# Mutating a minibinder against a lysozyme inhibitor

The target is a lysozyme inhibitor from Betaproteobacteria.

Target sequence: MKAASDGLCAGILASALMLTPWVATAQTSQTYLFDLLDQPAHRKAWNALFEGEEGVDAWLSGYAESRSGPANAGKLVTLGGVAHQVNTVCKAHACGDNLFVVLFSADGSQAWGLLLKDGKTERYFGHPDEQRKAALKAATRPE

Starting binder sequence: MKIIKSKSGREYLANEWQIRNSKGKKIYIELQDSEGKYSEVYSSSKDNEEVYKLKINDKTIETKKSIVENLTAEKAIEILEKEEEKK

This is the structural model for those sequences.
């Protein structure tokens, strides 16, 4: 019931005229991937991304232990009315060409990912649907 | 990656990155202006430092602990532009 726009669009019902939503979560989260992976649910979902996957470089598959890749401040996005957490990590010294975007469900129980490798190839993890693929791709571009 | 307009009116494409692990905390701010000029502002902090420093491209300056530990793209741009005025 607290989606950023739901209470703002209703005629008299929303405090739309007081459009200063100081409690809104539309802003950039200050949560980094290294913080999320200290939580058991997120760690489990992260590890599941790479289960059974071949050809995943160690900078990515080993990130949960090493924490050596540069990571951004994440953000919250809403997909079909459901909040998700988006974060990016990249390969040290090669961030321009080697990025991984991860999308977590709000409780951290599920994850989806997009790897941009060597500036040329895209590889999805976790079997994202089209909506989640679009969210992952959007996170690779300037806002 | 985001676009930031500074108080001088210049626009920057900015990336904010952190590394945080048992070796400490590093913050990297990558900036590219509208002409393609690349700049980097970097901070590194560990326990019990006596002096706090930022690296701006090839130059190092002393600054406040709070700036080093909490460096943002906006602050980095502010500092970069101030240093460019000094030459």
């Amino acid at each position: 019931m607290k989606a950023a726009s739901d209470g703002l669009c209703a005629g008299i019902l929303a405090s739309a005229l007081m459009l200063t939503p100081w409690v809104a979560t539309a802003q950039t989260s200050q949560t980094y991937l290294f913080d999320l992976l200290d939580q058991p649910a997120h760690r489990k979902a992260w590890n599941a991304l790479f289960e059974g996957e071949e050809g995943v470089d160690a900078w990515l598959s080993g990130y949960a232990e090493s924490r050596s890749g540069p990571a951004n401040a994440g953000k919250l996005v809403t997909l079909g009315g459901v909040a998700h957490q988006v974060n990016t990590v990249c390969k040290a010294h090669a961030c321009g060409d080697n990025l991984f975007v991860v999308l977590f469900s709000a409780d951290g129980s599920q994850a989806w990912g997009l790897l941009l490798k060597d500036g040329k190839t895209e590889r999805y993890f976790g079997h994202p649907d089209e909506q989640r693929k679009a969210a992952l791709k959007a996170a690779t571009r300037p806002e | 990656m985001k676009i930031i307009k500074s108080k001088s009116g210049r626009e920057y494409l900015a990336n904010e990155w952190q590394i945080r692990n048992s070796k400490g905390k590093k913050i990297y701010i990558e900036l590219q202006d509208s002409e393609g000029k690349y700049s980097e502002v970097y901070s590194s902090s560990k326990d019990n430092e006596e002096v706090y420093k930022l690296k701006i491209n090839d130059k190092t300056i002393e600054t406040k602990k709070s700036i080093v530990e909490n460096l943002t793209a906006e602050k980095a741009i502010e500092i970069l532009e101030k240093e460019e005025e000094k030459k």

Every structure and effect described here comes from computational prediction, not measurement.

## Trial 1: W to S at position 17, Q to F at 18, R to Y at 20

These mutations are predicted to destabilize the complex greatly. In the starting binder's second strand, W17 lies against target P70, A71, N72, T88 and C90, while Q18 hydrogen-bonds to target Y32 and pairs backbones with target A71. Binder Q18 and loop residue R20 both touch target F34. The variant cannot be placed reliably; losing the broad tryptophan ring is one plausible cause.

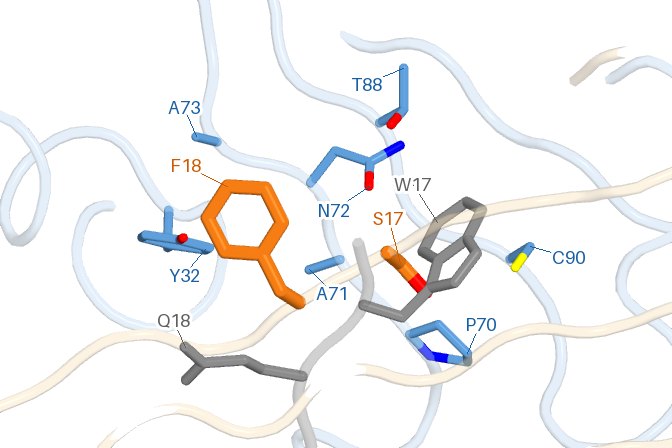
W to S at position 17 and Q to F at 18 near target Y32, P70 and C90, with old side chains gray, new ones orange and target residues blue. In every panel, a dashed line is a polar contact in that particular model; the text follows the consensus of the predictions, so the two can differ.

## Trial 2: M to W at position 1, I to V at 19

The pair comes out behind the running best, still the starting design. Binder position 1 keeps touching target P142, and valine, like isoleucine, meets target S68 and P70. Binder W1 and E16 even gain backbone hydrogen bonds, to target E143 and N72 respectively, so the contacts do not explain the loss.

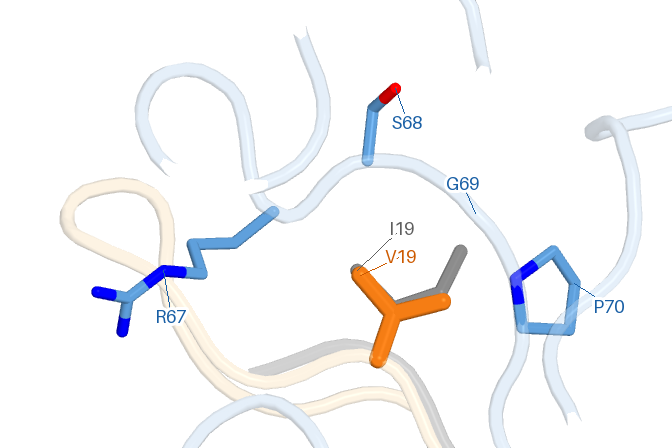
I to V at position 19 beside target S68 and P70.

## Trial 3: K to L at position 2, I to F at 19, R to L at 20

The predicted effect is strongly negative, and no dependable binding arrangement emerges. Binder K2 has no lasting contact to lose, which points toward the other mutations. Phenylalanine may be too bulky beside target S68 and P70, though leucine near target F34 could also contribute.

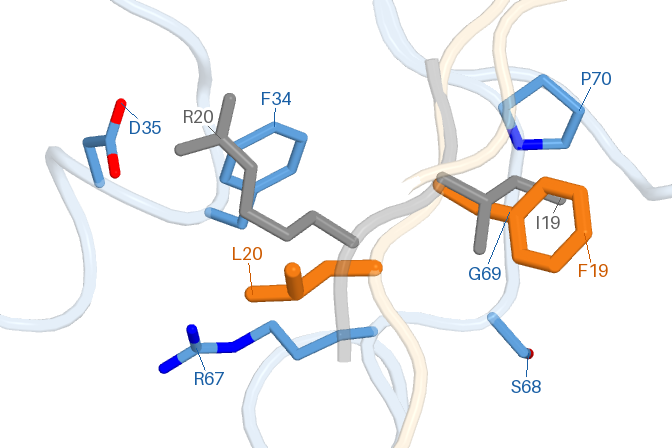
I to F at position 19 and R to L at 20, overlaid on the earlier pose near target F34, S68 and P70.

## Trial 4: K to E at position 5, I to L at 19, R to K at 20

This variant falls behind in the prediction. Binder position 5 stays off the interface, and K20 keeps the contact with target F34 while adding a salt bridge to target D35. Binder L19 retains target P70 but trades S68 for G69. Leucine's different branching may suit this loop less well; in any case, the added salt bridge is not enough.

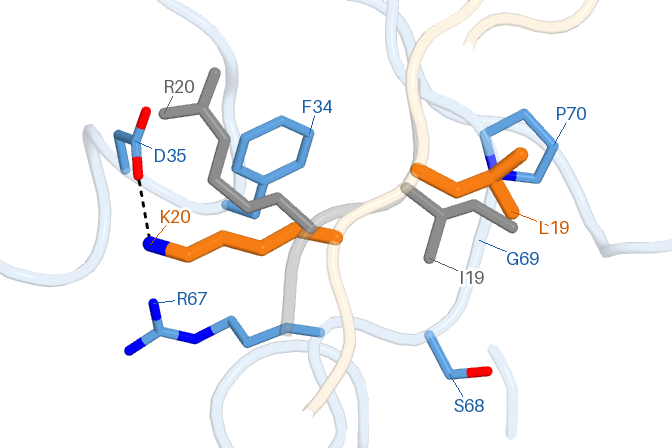
I to L at position 19 and R to K at 20 near target F34, D35, G69 and P70.

## Trial 5: Q to H at position 18, R to M at 20, N to F at 21

Together these are predicted to destabilize the complex. Histidine preserves the hydrogen bonds to target Y32 and A71 but leaves target F34, which methionine still touches. Phenylalanine lacks asparagine's amide and loses both the contact with target R67 and the hydrogen bond to its backbone. Binder I19 also parts from target S68. These losses may outweigh new contacts with target N72 and V89.

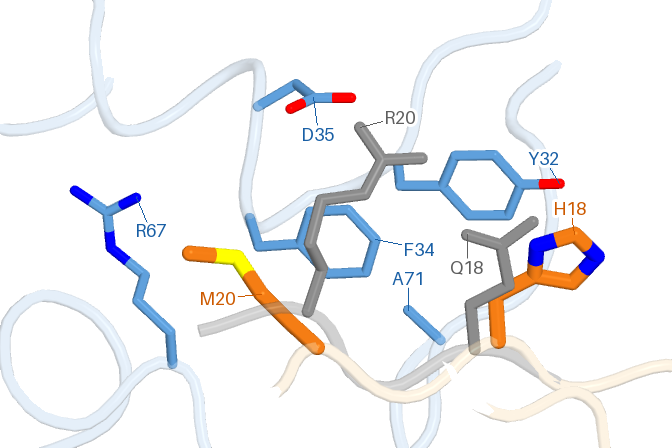
Q to H at position 18 and R to M at 20 near target Y32 and F34.

## Trial 6: K to H at position 2, Q to I at 18, R to K at 20

The predicted effect is about neutral, and the running best stays. Binder position 2 remains out of contact, and K20 still meets target F34. Isoleucine cannot hydrogen-bond to target Y32, yet keeps touching target Y32 and F34 and pairing with the A71 backbone. That side-chain hydrogen bond therefore seems dispensable here.

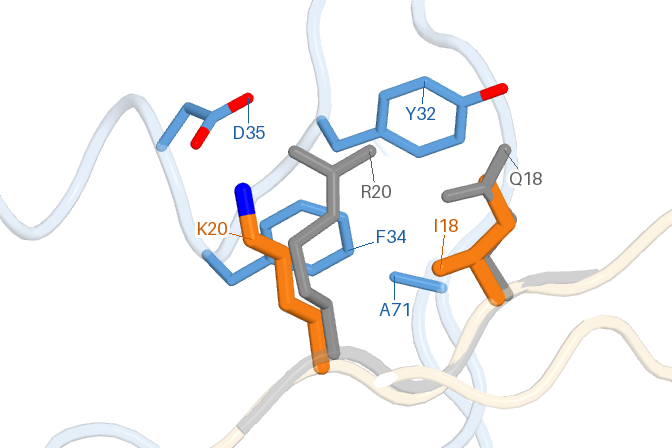
Q to I at position 18 and R to K at 20 near target Y32, F34 and A71.

## Trial 7: M to T at position 1, L to Y at 13, E to D at 16

This combination comes out behind. Threonine takes over methionine's contact with target P142, binder position 13 has no consistent partner, and either acid at binder position 16 only grazes target A71 and N72. The contacts leave the decline unexplained.

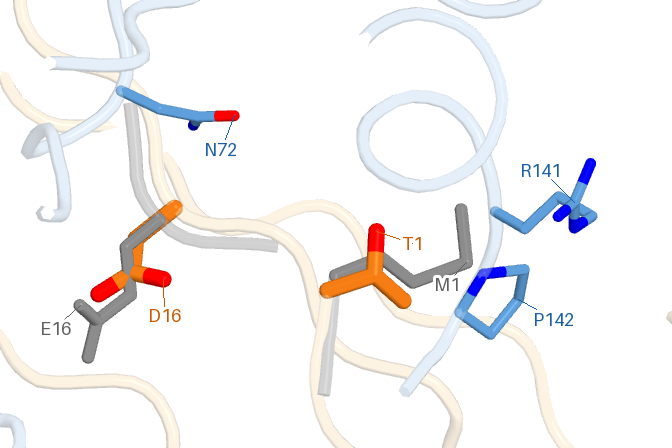
M to T at position 1 and E to D at 16 near target P142 and N72.

## Trial 8: M to V at position 1, Q to L at 18, I to Y at 19

The prediction puts this variant far behind, with its placement uncertain. Leucine cannot hydrogen-bond to target Y32, but trial 6 tolerates that loss. As in trial 3, a likelier problem is an aromatic ring crowding target S68 and P70, although no mutation is isolated.

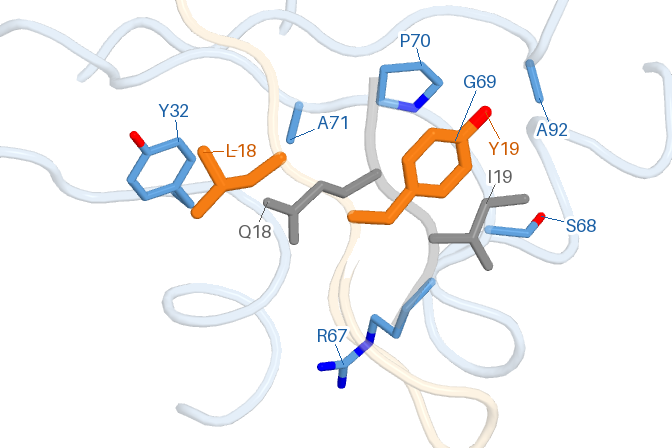
Q to L at position 18 and I to Y at 19 near target Y32, S68 and P70.

## Trial 9: Q to E at position 18, R to F at 20

A large destabilization is predicted. Beside target Y32 and F34, the binder gains a negative charge and loses a positive one, which might be unfavorable near target D35. Without a trustworthy structure, this remains a guess.

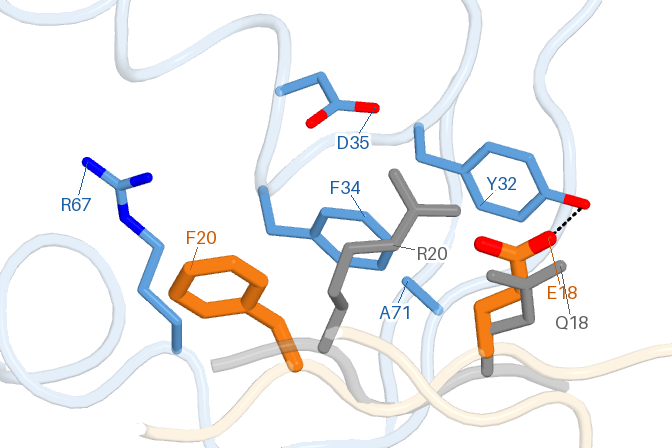
Q to E at position 18 and R to F at 20 near target Y32, F34 and D35.

## Trial 10: W to Y at position 17, Q to E at 18, T to I at 63

This variant comes out ahead and becomes the running best, carrying all three mutations forward. Tyrosine gives up target T88 but still covers P70, A71, N72 and C90. Glutamate keeps glutamine's contacts, and binder position 63 stays off the interface.

Elsewhere, binder Y28 now meets target P70 and hydrogen-bonds to the backbone of target H93, while binder Y38 reaches target G96. The smaller ring at 17 may let neighboring strands settle closer, but the credit belongs to the set.

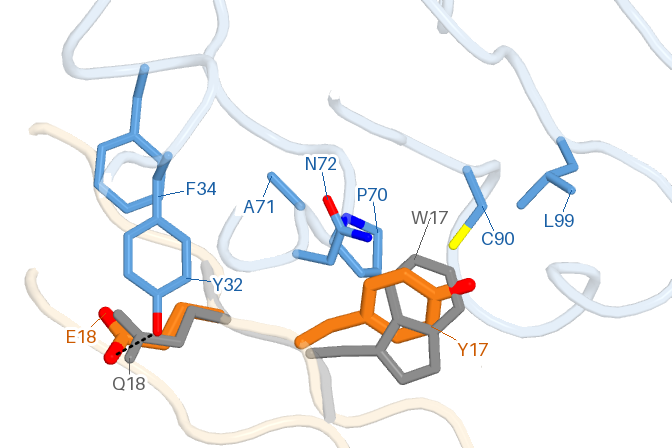
W to Y at position 17 and Q to E at 18 near target Y32, P70 and C90.

## Trial 11: R to F at position 20, K to N at 25, K to E at 87

Against the new running best, the predicted effect is sharply negative, with no reliable docking. Of the replaced binder residues, only R20 steadily touches the target, at F34. Each mutation also removes a positive charge, so either local fit or overall charge could matter.

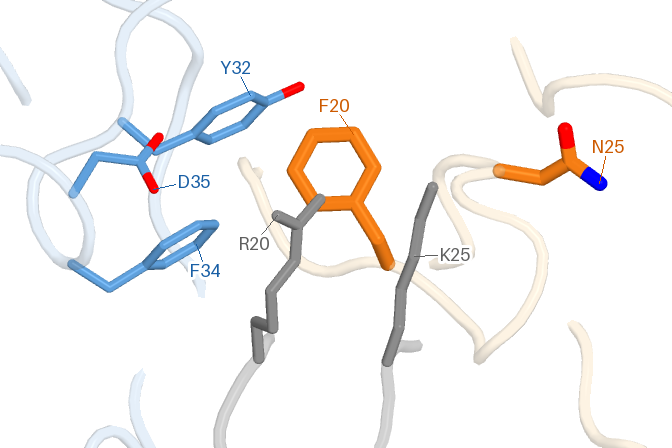
R to F at position 20 and K to N at 25, overlaid on the earlier pose near target Y32, F34 and D35.

## Trial 12: R to F at position 20, K to N at 25

The pair also comes out far behind and cannot be confidently positioned. The mutation at binder position 87 is thus unnecessary for the collapse. These loop mutations suffice in this background, though their separate effects are unknown.

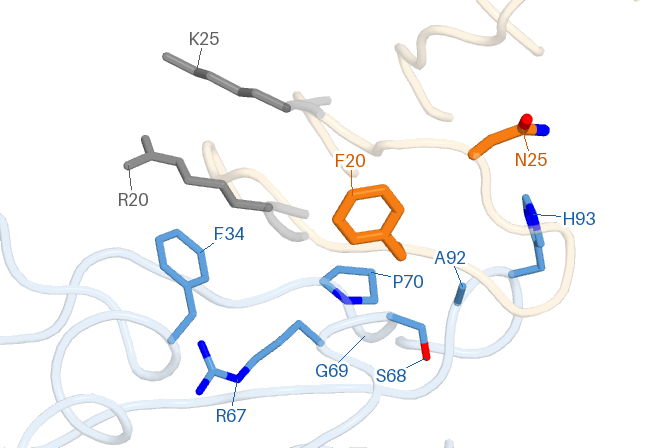
R to F at position 20 and K to N at 25, overlaid on the earlier pose near target F34, R67 and H93.

## Trial 13: I to V at position 3, E to A at 18, R to I at 20

These mutations are predicted to destabilize the complex severely, and the binder sits differently. Binder I3 rests against target P142, whereas valine only brushes target E143. Alanine keeps the backbone pairing with target A71 but loses the hydrogen bond to target Y32, and binder I20 touches target F34 and R67. The shorter side chains may hold the original arrangement less well.

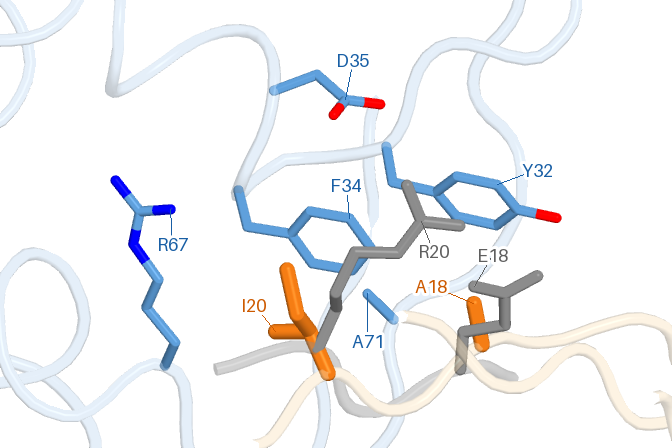
E to A at position 18 and R to I at 20 near target Y32, F34 and R67.

## Trial 14: L to K at position 13, Y to V at 17

The variant lands far behind, without a credible bound structure. In the running best, binder L13 touches target P142, and binder Y17 spans target P70, A71, N72 and C90. Lysine brings charge to a nonpolar contact, and valine removes the ring. Alongside trial 1, this suggests that position 17 needs an aromatic surface.

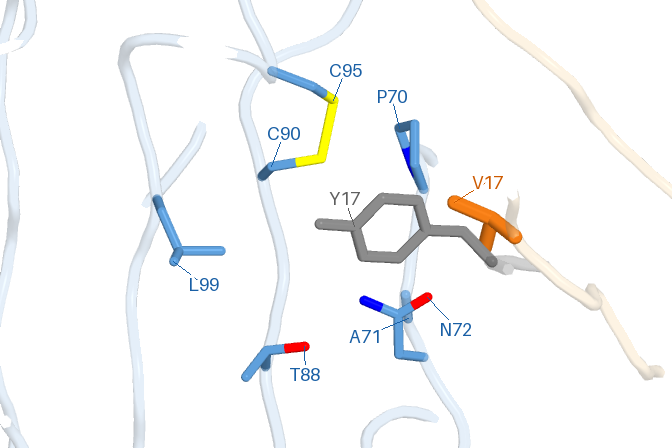
Y to V at position 17 near target P70, N72 and C90.

## Trial 15: K to N at position 25, I to P at 27, T to D at 72

This set is predicted to stabilize the complex, and all three mutations join the running best. Binder N25 reaches target F34, which lysine does not, while binder positions 27 and 72 remain out of contact.

The surroundings rearrange. Binder I19 gains target G69, and binder R20 forms a salt bridge with target D35 while approaching the similarly positive target R67. Binder E18 leaves target F34, and binder N21 releases target R67. Proline restricts backbone geometry and might reshape the preceding loop, but its role is not isolated.

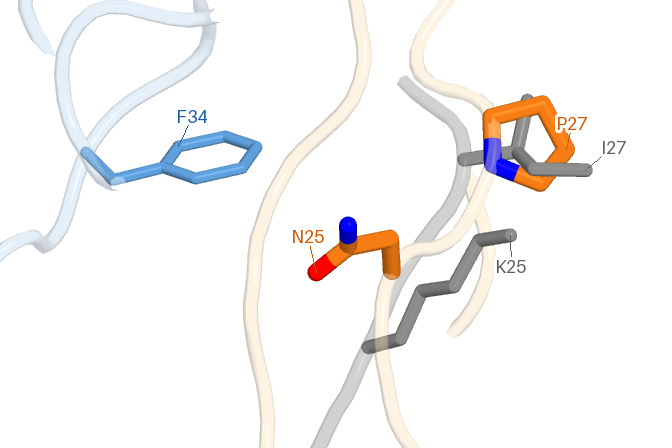
K to N at position 25 and I to P at 27, with target F34.

## Trial 16: R to F at position 20, S to P at 43

The predicted effect is positive, and both mutations are kept. Phenylalanine sacrifices the salt bridge to target D35 but lies against target F34 and R67, plausibly replacing charge repulsion with favorable ring contacts. Binder position 43 stays out of contact, and binder Y38 loses a hydrogen bond to the backbone of target G96.

This design differs from that of trial 12 only by binder P27, P43 and D72. Residues without steady target contacts can apparently decide whether an interface side chain fits.

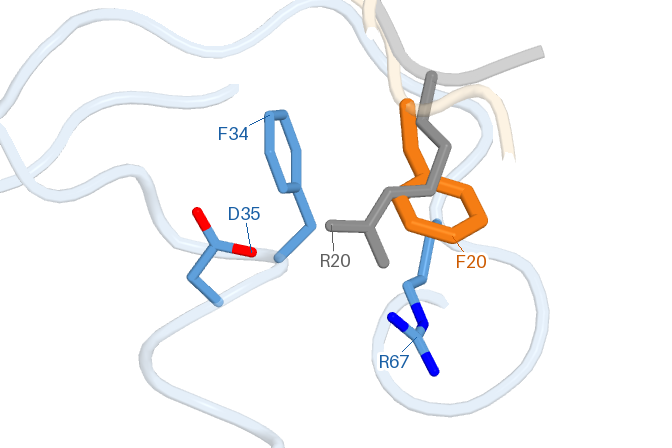
R to F at position 20 near target F34, D35 and R67.

## Trial 17: E to D at position 18, I to T at 19, Y to F at 38

This variant comes out far behind, and the binder shifts. Aspartate keeps the bonds to target Y32 and A71 and adds others to target N72 and A73. Threonine abandons target S68 and G69 for Y32, F34 and A71, while binder position 38 moves from target G96 to H93.

Meanwhile, binder M1 loses its bond to target E143, I3 leaves target P142, and Y17 leaves target N72. The new hydrogen bonds apparently cannot compensate for the displacement.

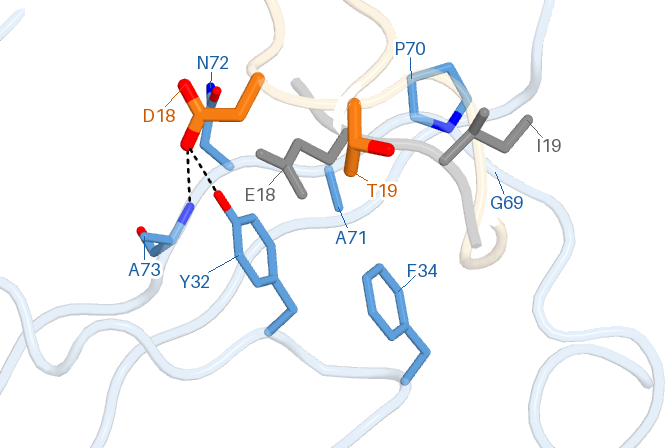
E to D at position 18 and I to T at 19 near target Y32, A71 and N72.

## Trial 18: Y to P at position 17, E to Y at 18, E to N at 40

The complex is predicted to be greatly destabilized, and its geometry is unresolved. Proline removes the ring facing target P70 and C90 and may distort the strand that pairs with target A71. Tyrosine adds bulk beside target Y32, and asparagine may be too short to preserve binder E40's hydrogen bond to target H93. Any of these could contribute.

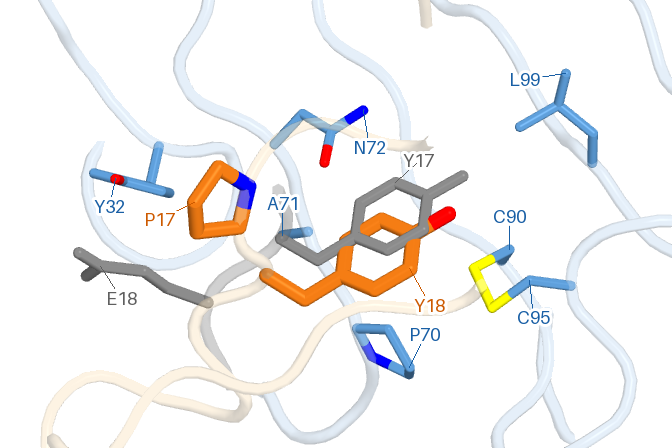
Y to P at position 17 and E to Y at 18 near target Y32, A71 and C90.

## The final design

The overall best is the design from trial 16, far ahead of the start and with a confidently predicted interface. It carries W to Y at position 17, Q to E at 18, R to F at 20, K to N at 25, I to P at 27, S to P at 43, T to I at 63 and T to D at 72.

Final sequence: MKIIKSKSGREYLANEYEIFNSKGNKPYIELQDSEGKYSEVYPSSKDNEEVYKLKINDKTIEIKKSIVENLDAEKAIEILEKEEEKK

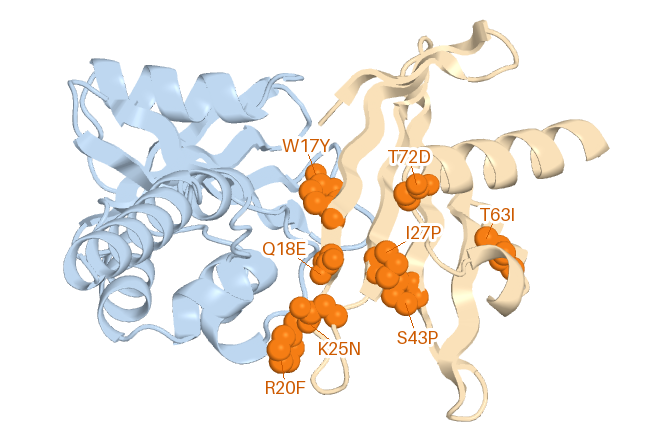
The final complex, with the target pale blue, the binder pale orange and side chains that differ from the start as orange spheres.

## What this target wants from a binder

The predictions favor a binder strand that pairs with the backbone of target A71. Position 17 suits an aromatic ring, here tyrosine, over target P70, N72 and C90. Position 18 suits glutamate or glutamine against target Y32, with isoleucine apparently tolerated. Position 19 does best as isoleucine beside target S68 and G69. In the following loop, binder F20 and N25 meet target F34, but phenylalanine is favored only in the design that also has P27, P43 and D72.

Around this core, binder Y28, E40 and Y42 engage target H93, binder E30 and Y38 engage target G96, and nonpolar binder M1, I3 and L13 gather around target P142.

The predictions disfavor variants that remove the ring at 17, shorten 18 to alanine or aspartate, or replace I19, especially with an aromatic residue. Because these mutations come in groups, each preference is an inference, and an extra hydrogen bond or salt bridge is no guarantee of better predicted binding.